Interviewer: An arginine sits in a loop at this binding site, just ahead of two acidic residues. It belongs to our target, large ribosomal subunit protein uL22 from Bacteroidota.

The target sequence is: MEAVAKLKDFPTSPRKARLVADLIRGKKVNQALGILTYQPQQAAPVIKKVLLSAIANWQNKNEDARIEDADLYVKTIMIDGGRMLKRLRPAPQGRAYRVRKRSQHITIVVDTLENQSA

The starting minibinder, 78 residues long, is: GRPTPEEAFAELRRILRERASGQEARIMLLIFAAALEQQGIDRADMARFVRSMIDAPEFDFSPANRASLERYERRLSQ

The two are predicted to dock like this:
């Protein structure tokens, strides 16, 4: 069965996070973890932790299986940005006055390639 | 380029030592080691590497995590 992990309230730009997400979408988890480990963007360590959580959740659902044999891949990665009603404030300002956070939700789904039948 | 087995092991040790919790380290170790095995790295070298990581004190593997790694090591030795 597939397994899911989510993170709420991720405080980085959805555009930057989506660039990292695009690099790992569809990749086997060994390739995805390698990409994330060497990616310098701030989103990469957070996405890596979510991916590792999804793998752990898969193991918990498949207690008799071994993750080293499972041939897991990143089936889905979604970066859901919060609504942006803030288009009316085009210029960013100082921290004290504009505590503007973009709440992102990162969702990662992993699955075995066997379940996909290729 | 393609790293030597020793270079690949050293890099994996570095990555795991710096940024992983015990469960994260176990997961990354199993996944990356299996990838190296599929690339044809000698199984005896792999088993020695996995044992060295199990015995490294900085990872603080739980009994369950250690058992998982030891099962993989034993398979490599067969």
């Amino acid at each position: 069965m597939e397994a899911v992990a989510k993170l709420k309230d991720f405080p980085t730009s959805p555009r930057k996070a989506r660039l990292v997400a695009d690099l790992i979408r569809g990749k086997k988890v060994n390739q995805a973890l390698g990409i994330l480990t060497y990616q310098p963007q701030q989103a990469a360590p957070v996405i890596k932790k979510v991916l590792l959580s999804a793998i752990a959740n898969w193991q918990n659902k498949n207690e008799d299986a071994r993750i080293e044999d499972a041939d897991l891949y990143v089936k889905t990665i979604m970066i859901d940005g919060g609504r942006m009603l803030k288009r009316l404030r085009p210029a960013p300002q100082g921290r004290a006055y504009r505590v503007r956070k973009r709440s992102q939700h990162i969702t990662i789904v992993v699955d075995t390639l066997e379940n996909q039948s290729a | 380029g393609r790293p030597t087995p020793e270079e690949a092991f050293a890099e994996l040790r570095r990555i795991l030592r710096e940024r992983a919790s015990g469960q994260e380290a176990r997961i990354m170790l199993l996944i990356f080691a299996a990838a190296l095995e599929q690339q044809g790295i000698d199984r005896a070298d792999m088993a020695r590497f996995v044992r060295s990581m199990i015995d490294a004190p900085e990872f603080d593997f739980s009994p369950a995590n250690r058992a998982s790694l030891e099962r993989y090591e034993r398979r490599l030795s067969q």

How do they meet?

Designer: The structures and binding effects are all computed rather than measured, and may be mistaken. That arginine is the target's Arg66, which, with Glu68 and Asp69, faces binder helix 4. Binder helix 2 lies across a hydrophobic patch that includes the target's Leu33, Leu52, Ile55 and Ile67, while helix 1 meets the target's Thr37 and Tyr38. Each variant is made from the running best, initially the starting design.

Interviewer: Classify the predicted effect of R14N with I15W: is binding increased, decreased or unchanged?

Designer: Greatly decreased. In binder helix 1, Arg14 only grazes the target's Tyr38, while Ile15 rests against Thr37 and Tyr38. The variant has no reliable modelled placement. Tryptophan may be too bulky here, but its effect can't be separated from the asparagine's.

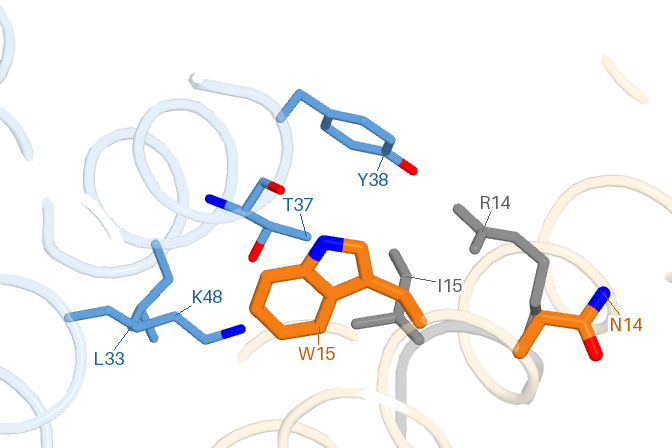
I15W and R14N, laid onto the earlier design's pose, with old side chains gray, new ones orange, and target Leu33, Thr37, Tyr38 and Lys48 blue. Here and below, any dashes link polar atoms that lie close in one sampled model; only those that persist from model to model count as bonds in the text.

Interviewer: Is the R14E, I27M variant expected to bind more tightly or more loosely than the running best?

Designer: Far more loosely. Ile27, on binder helix 2, nestles among the target's Leu52, Ile55, Ala56 and Ile67. A flexible methionine might fit there less well, though the charge at binder position 14 also reverses, and the new contacts are too uncertain to describe.

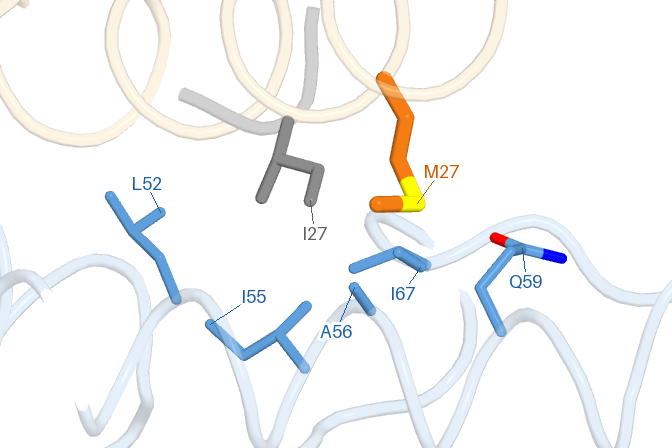
I27M beside target Leu52, Ile55, Ala56, Gln59 and Ile67.

Interviewer: Is A33G with R71D predicted to strengthen or weaken binding?

Designer: Predicted to strengthen it, so both mutations enter the running best. Arg71, on binder helix 4, holds a positive charge against the target's Arg66. Aspartate turns that into a salt bridge, although it lies near the target's acidic Glu68. The binder's Arg75 also gains packing against Arg66 and a salt bridge to Glu68. Charge pairing seems the likely reason, since binder position 33 makes no lasting contact either way, but neither mutation appears alone.

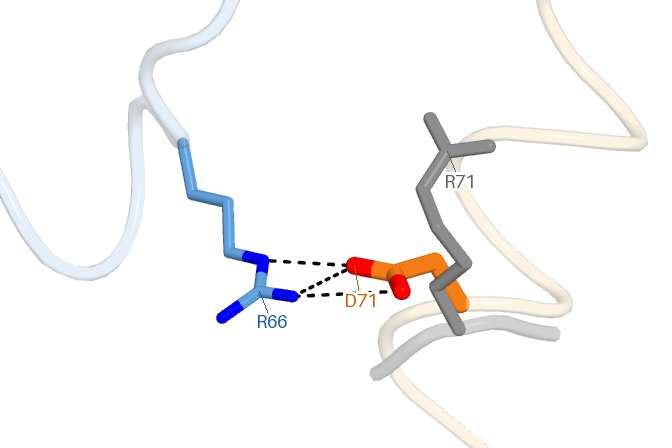
R71D beside target Arg66.

Interviewer: Do E11Q and D71E make this a weaker binder?

Designer: Yes, it is predicted to be weaker. At binder position 11, glutamine keeps glutamate's hydrogen bond to the target's Tyr38 but loses the packing against it. The binder's Glu71 still pairs with the target's Arg66 and is no longer close to Glu68, so the lost tyrosine packing is the more visible possible cost.

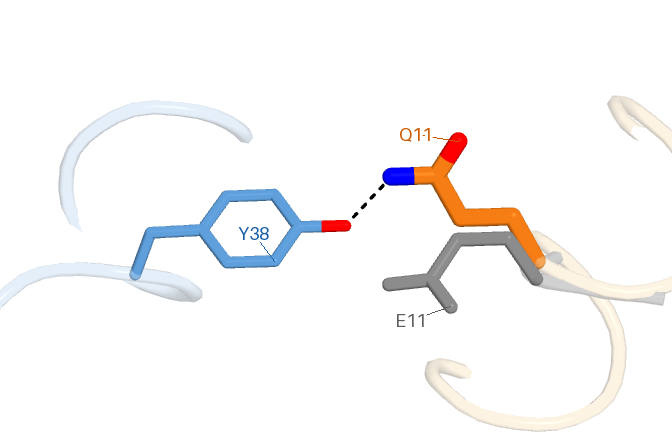
E11Q beside target Tyr38.

Interviewer: How would you classify predicted binding with E24S and I31L?

Designer: Decreased. On binder helix 2, serine gives up Glu24's salt bridge to the target's Lys49 and hardly reaches Leu52. The binder's Leu31 keeps the target's Val29, Asn30, Leu33 and Ile67 but loses Ile55. Packing by the binder's Met28 and Ala35 also diminishes, suggesting a less snugly seated helix.

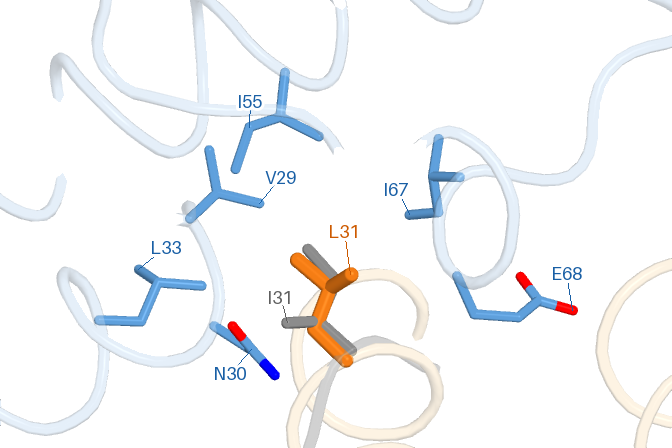
I31L among target Val29, Asn30, Leu33, Ile55, Ile67 and Glu68.

Interviewer: Does the R19E, L30Y variant bind more tightly or more loosely?

Designer: Much more loosely, in the prediction. Binder loop residue 19 goes from brushing the target's Lys49 to a salt bridge with Lys48. But binder Tyr30 touches only the target's Ile67, where leucine also reaches Glu68, and helix 4 loses its bridges to Arg66 and Asp69. The larger ring may be displacing that helix.

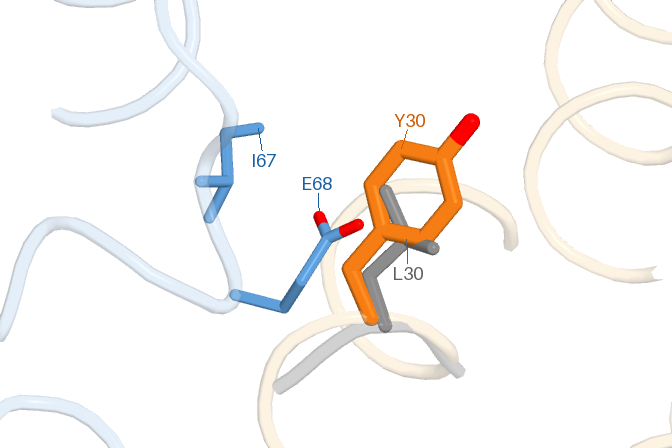
L30Y beside target Ile67 and Glu68.

Interviewer: Should I31Q with F32M strengthen or weaken binding?

Designer: They are predicted to weaken it greatly. Binder Gln31 hydrogen-bonds to the backbone of the target's Ile67 but gives up packing against Ile55 and Ile67. Binder Met32 retains the target's Leu33 and loses Gly34, and helix 1 loses its hydrogen bond to Tyr38. A new polar contact apparently can't repay those losses.

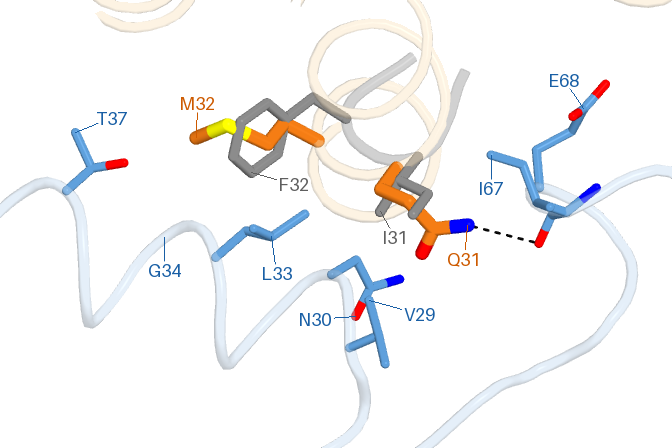
I31Q and F32M with target Val29, Asn30, Leu33, Gly34 and Ile67.

Interviewer: Would Q23H with R75E make a weaker binder?

Designer: Yes, a far weaker one, as modelled. Binder His23 settles against the target's Ala56, which glutamine only skims. On binder helix 4, Glu75 pairs with the target's Arg66, but faces Glu68 and Asp69 with like charge where arginine forms salt bridges. That exchange probably costs more than it gains.

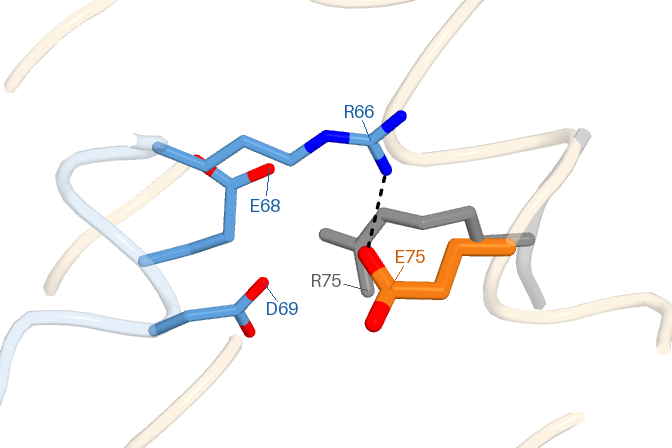
R75E beside target Arg66, Glu68 and Asp69.

Interviewer: Classify A35L with R75D: is computed binding increased, decreased or unchanged?

Designer: Sharply decreased. The binder's Ala35 fits against the target's Asn30, whereas leucine scarcely meets it. Binder Asp75 bridges to the target's Arg66, but the bridges to Glu68 and Asp69 disappear, as does the one from binder Asp71. This mixed patch seems to prefer mixed charges opposite it.

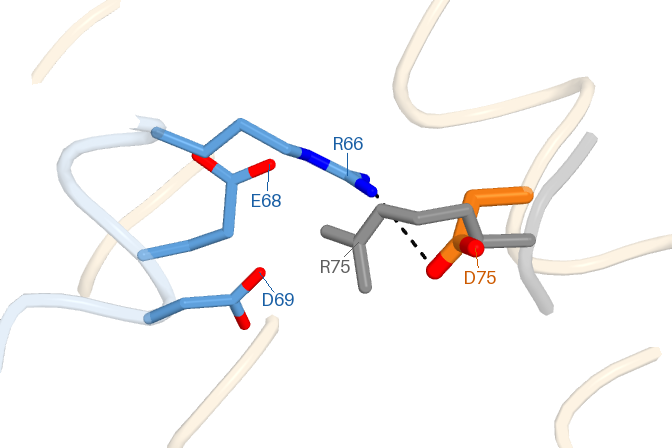
R75D beside target Arg66, Glu68 and Asp69.

Interviewer: With I27R and F32P, is binding expected to be tighter or looser?

Designer: Far looser, and no dependable bound arrangement emerges. Binder Ile27 occupies the hydrophobic patch, and Phe32 covers the target's Leu33 and Gly34. Burying a charge is costly, and proline tends to break a helix, so either could be responsible.

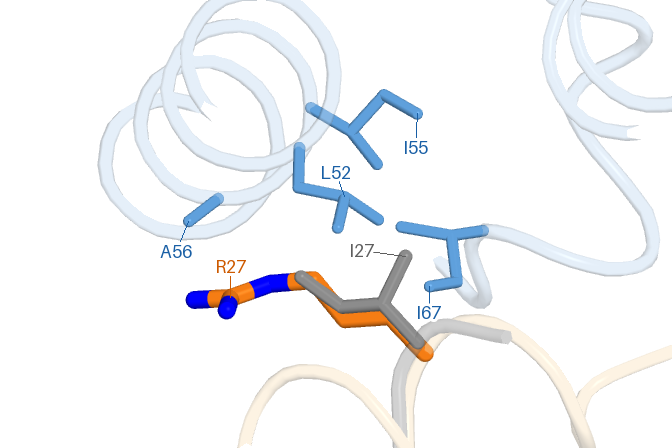
I27R, laid onto the earlier design's pose, with target Leu52, Ile55, Ala56 and Ile67.

Interviewer: Is E11D with M28R predicted to strengthen or weaken binding?

Designer: To weaken it severely. In the running best, Glu11 reaches the target's Tyr38, and Met28 lies against the target's Lys48 and Leu52. Aspartate may fall short, and arginine may repel that lysine, but the variant's placement is too doubtful to confirm either idea.

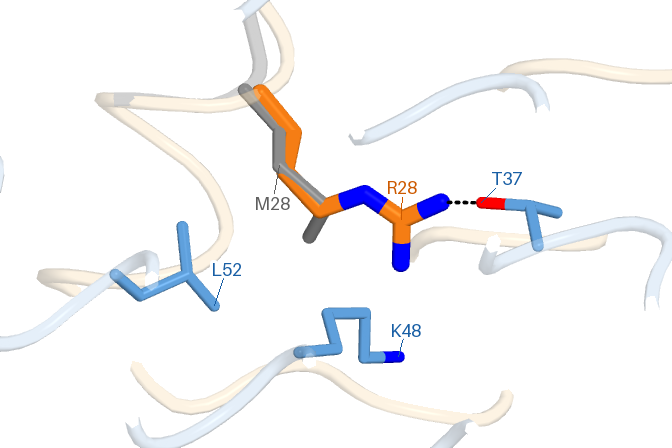
M28R beside target Thr37, Lys48 and Leu52.

Interviewer: Is the R14V, R75Q variant a weaker binder?

Designer: Yes, weaker by prediction. Binder position 14 loses only a faint touch on the target's Tyr38. Binder Gln75 still leans on the target's Arg66, but a neutral side chain can't form salt bridges with Glu68 and Asp69, which is plausibly the larger loss.

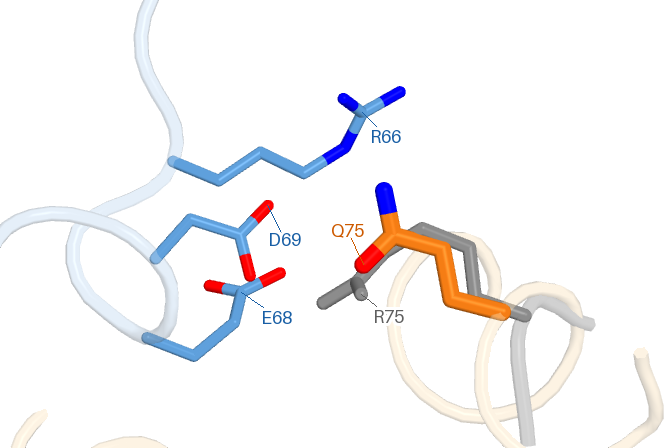
R75Q beside target Arg66, Glu68 and Asp69.

Interviewer: How do you classify the modelled effect of A35E with D71R on binding?

Designer: Decreased. Binder Glu35 trades alanine's packing for a hydrogen bond to the target's Asn30. Arginine, back at binder position 71, loses the bridge to the target's Arg66 and finds no stable partner. That supports the value of aspartate there without isolating it.

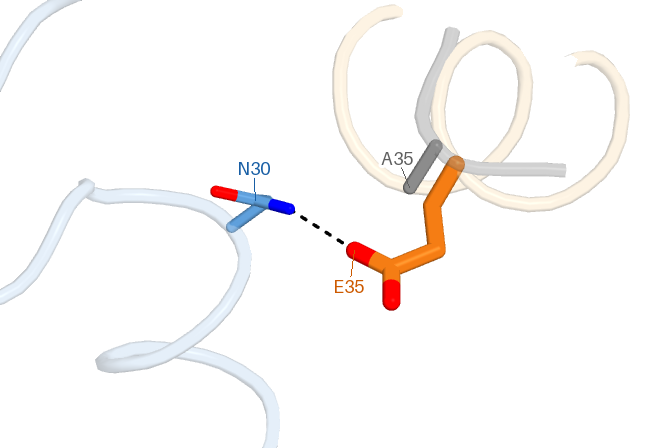
A35E beside target Asn30.

Interviewer: Would R14Y with F32M bind more tightly or more loosely than the running best?

Designer: Much more loosely, according to the prediction. Binder Tyr14 drops arginine's light contact with the target's Tyr38. Binder Met32 merely brushes the target's Asn30 and Gly34, whereas phenylalanine sits firmly on Leu33 and Gly34. Glycine has no side chain, so a broad ring may cover that spot better.

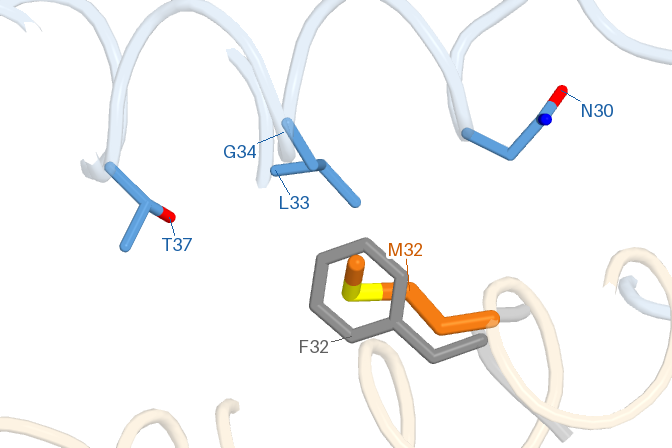
F32M beside target Asn30, Leu33, Gly34 and Thr37.

Interviewer: Do I27V and D71A strengthen or weaken predicted binding?

Designer: They weaken it greatly. The binder's smaller Val27 loses the target's Ala56, although binder Gln23 picks it up. Binder Ala71 can't pair with the target's Arg66, and binder Arg75 loses its bridge to the target's Asp69. Both reduced packing and lost charge pairs may contribute.

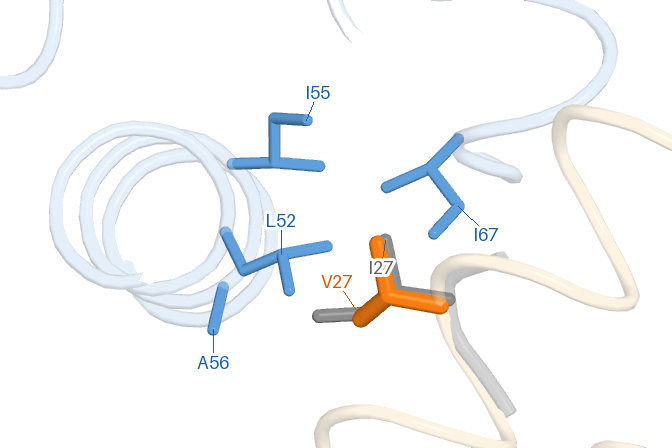
I27V among target Leu52, Ile55, Ala56 and Ile67.

Interviewer: Does L30N with F32I make the binder weaker?

Designer: Yes, it is expected to be far weaker. Binder Leu30 lies on the target's Ile67 and Glu68, and asparagine is more polar, while isoleucine lacks the ring that covers the target's Leu33 and Gly34. Lost hydrophobic coverage is only an inference, as the variant has no trustworthy bound structure.

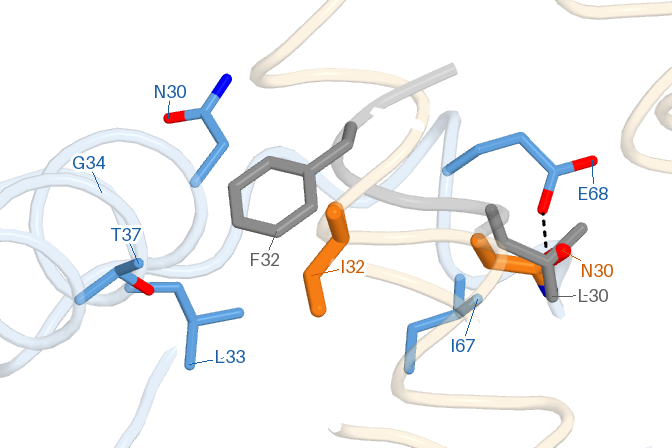
L30N and F32I with target Leu33, Gly34, Ile67 and Glu68.

Interviewer: Classify predicted binding for E11D with A34G.

Designer: Greatly decreased. Binder Asp11, a carbon shorter than glutamate, loses both the hydrogen bond and the packing with the target's Tyr38. Binder Gly34 lacks the methyl group that meets the target's Glu68, leaving only a marginal contact. Both positions may simply need the reach.

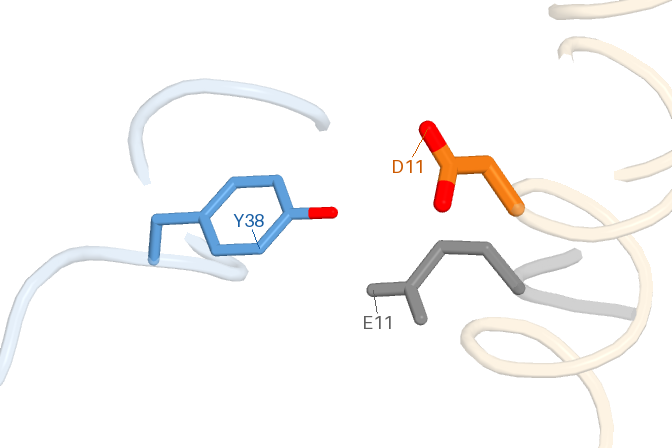
E11D beside target Tyr38.

Interviewer: Is the I27V, A35Y variant modelled as binding more tightly or more loosely?

Designer: Far more loosely. Valine trims binder Ile27 in the hydrophobic patch, while tyrosine puts a large ring where binder Ala35 meets the target's Asn30. A gap and crowding are both plausible, but there is no credible complex from which to read new contacts.

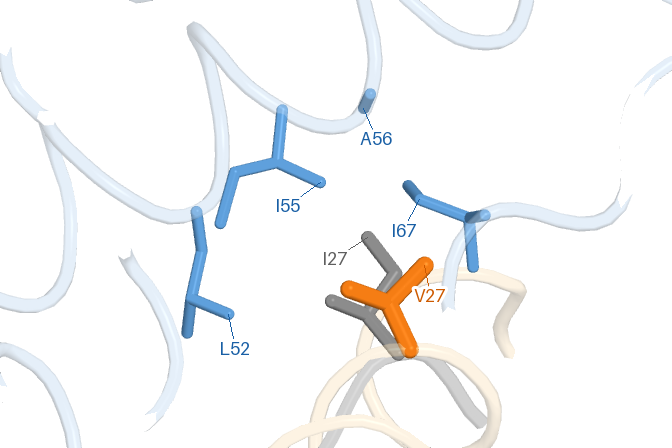
I27V beside target Leu52, Ile55, Ala56 and Ile67.

Interviewer: Is R2P with A64R predicted to strengthen or weaken binding?

Designer: Predicted to strengthen it, and both mutations are kept. Binder position 2, in a loop, has no persistent target contact before or after. On binder helix 4, Arg64 just grazes the target's Asn60, where alanine has no steady partner. These contacts don't explain the gain.

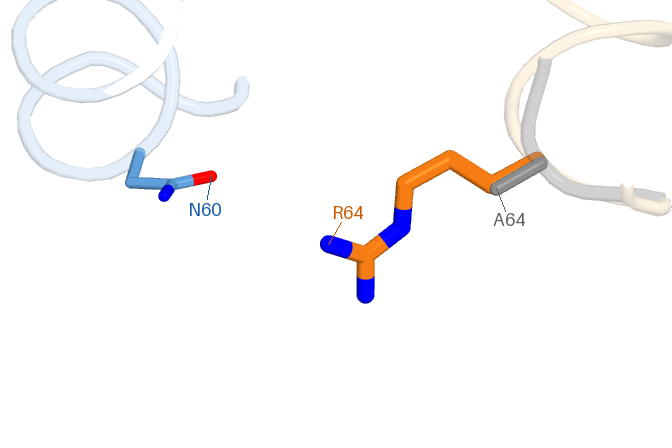
A64R beside target Asn60.

Interviewer: Which design is best overall?

Designer: The one carrying R2P, A33G, A64R and R71D. It is predicted to bind far better than the start, with a confidently modelled interface.

Its sequence is: GPPTPEEAFAELRRILRERASGQEARIMLLIFGAALEQQGIDRADMARFVRSMIDAPEFDFSPRNRASLEDYERRLSQ

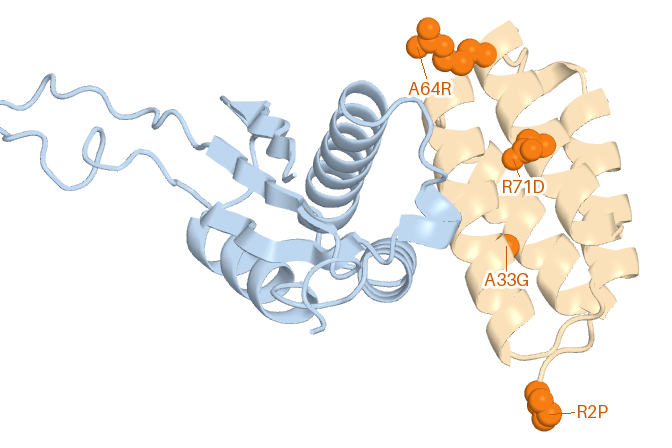
The whole final complex, with the target pale blue, the binder pale orange, and side chains that differ from the start as orange spheres.

Interviewer: What does this target want from a binder?

Designer: The predictions favor a closely fitted hydrophobic face on binder helix 2. Ile27 sits among the target's Leu52, Ile55, Ala56 and Ile67, Ile31 meets the target's Val29, Asn30, Leu33 and Ile67, and Phe32 covers the target's Leu33 and Gly34. The binder's Met28, Leu30 and small Ala35 extend that face.

Around it, they favor side chains with matching reach and charge. Binder Glu11 meets target Tyr38, binder Ile15 rests on target Thr37, and binder Glu24 pairs with target Lys49. Helix 4 does best with mixed charges: Asp71 for the target's Arg66, and Arg75 for the target's Glu68 and Asp69.

Because the mutations come in pairs, each individual preference is an inference. Still, the predictions argue against polar residues or proline in the hydrophobic face, large rings at binder positions 15, 30 and 35, shorter side chains at 11 and 27, replacing the ring at 32, and removing the positive charge at 75.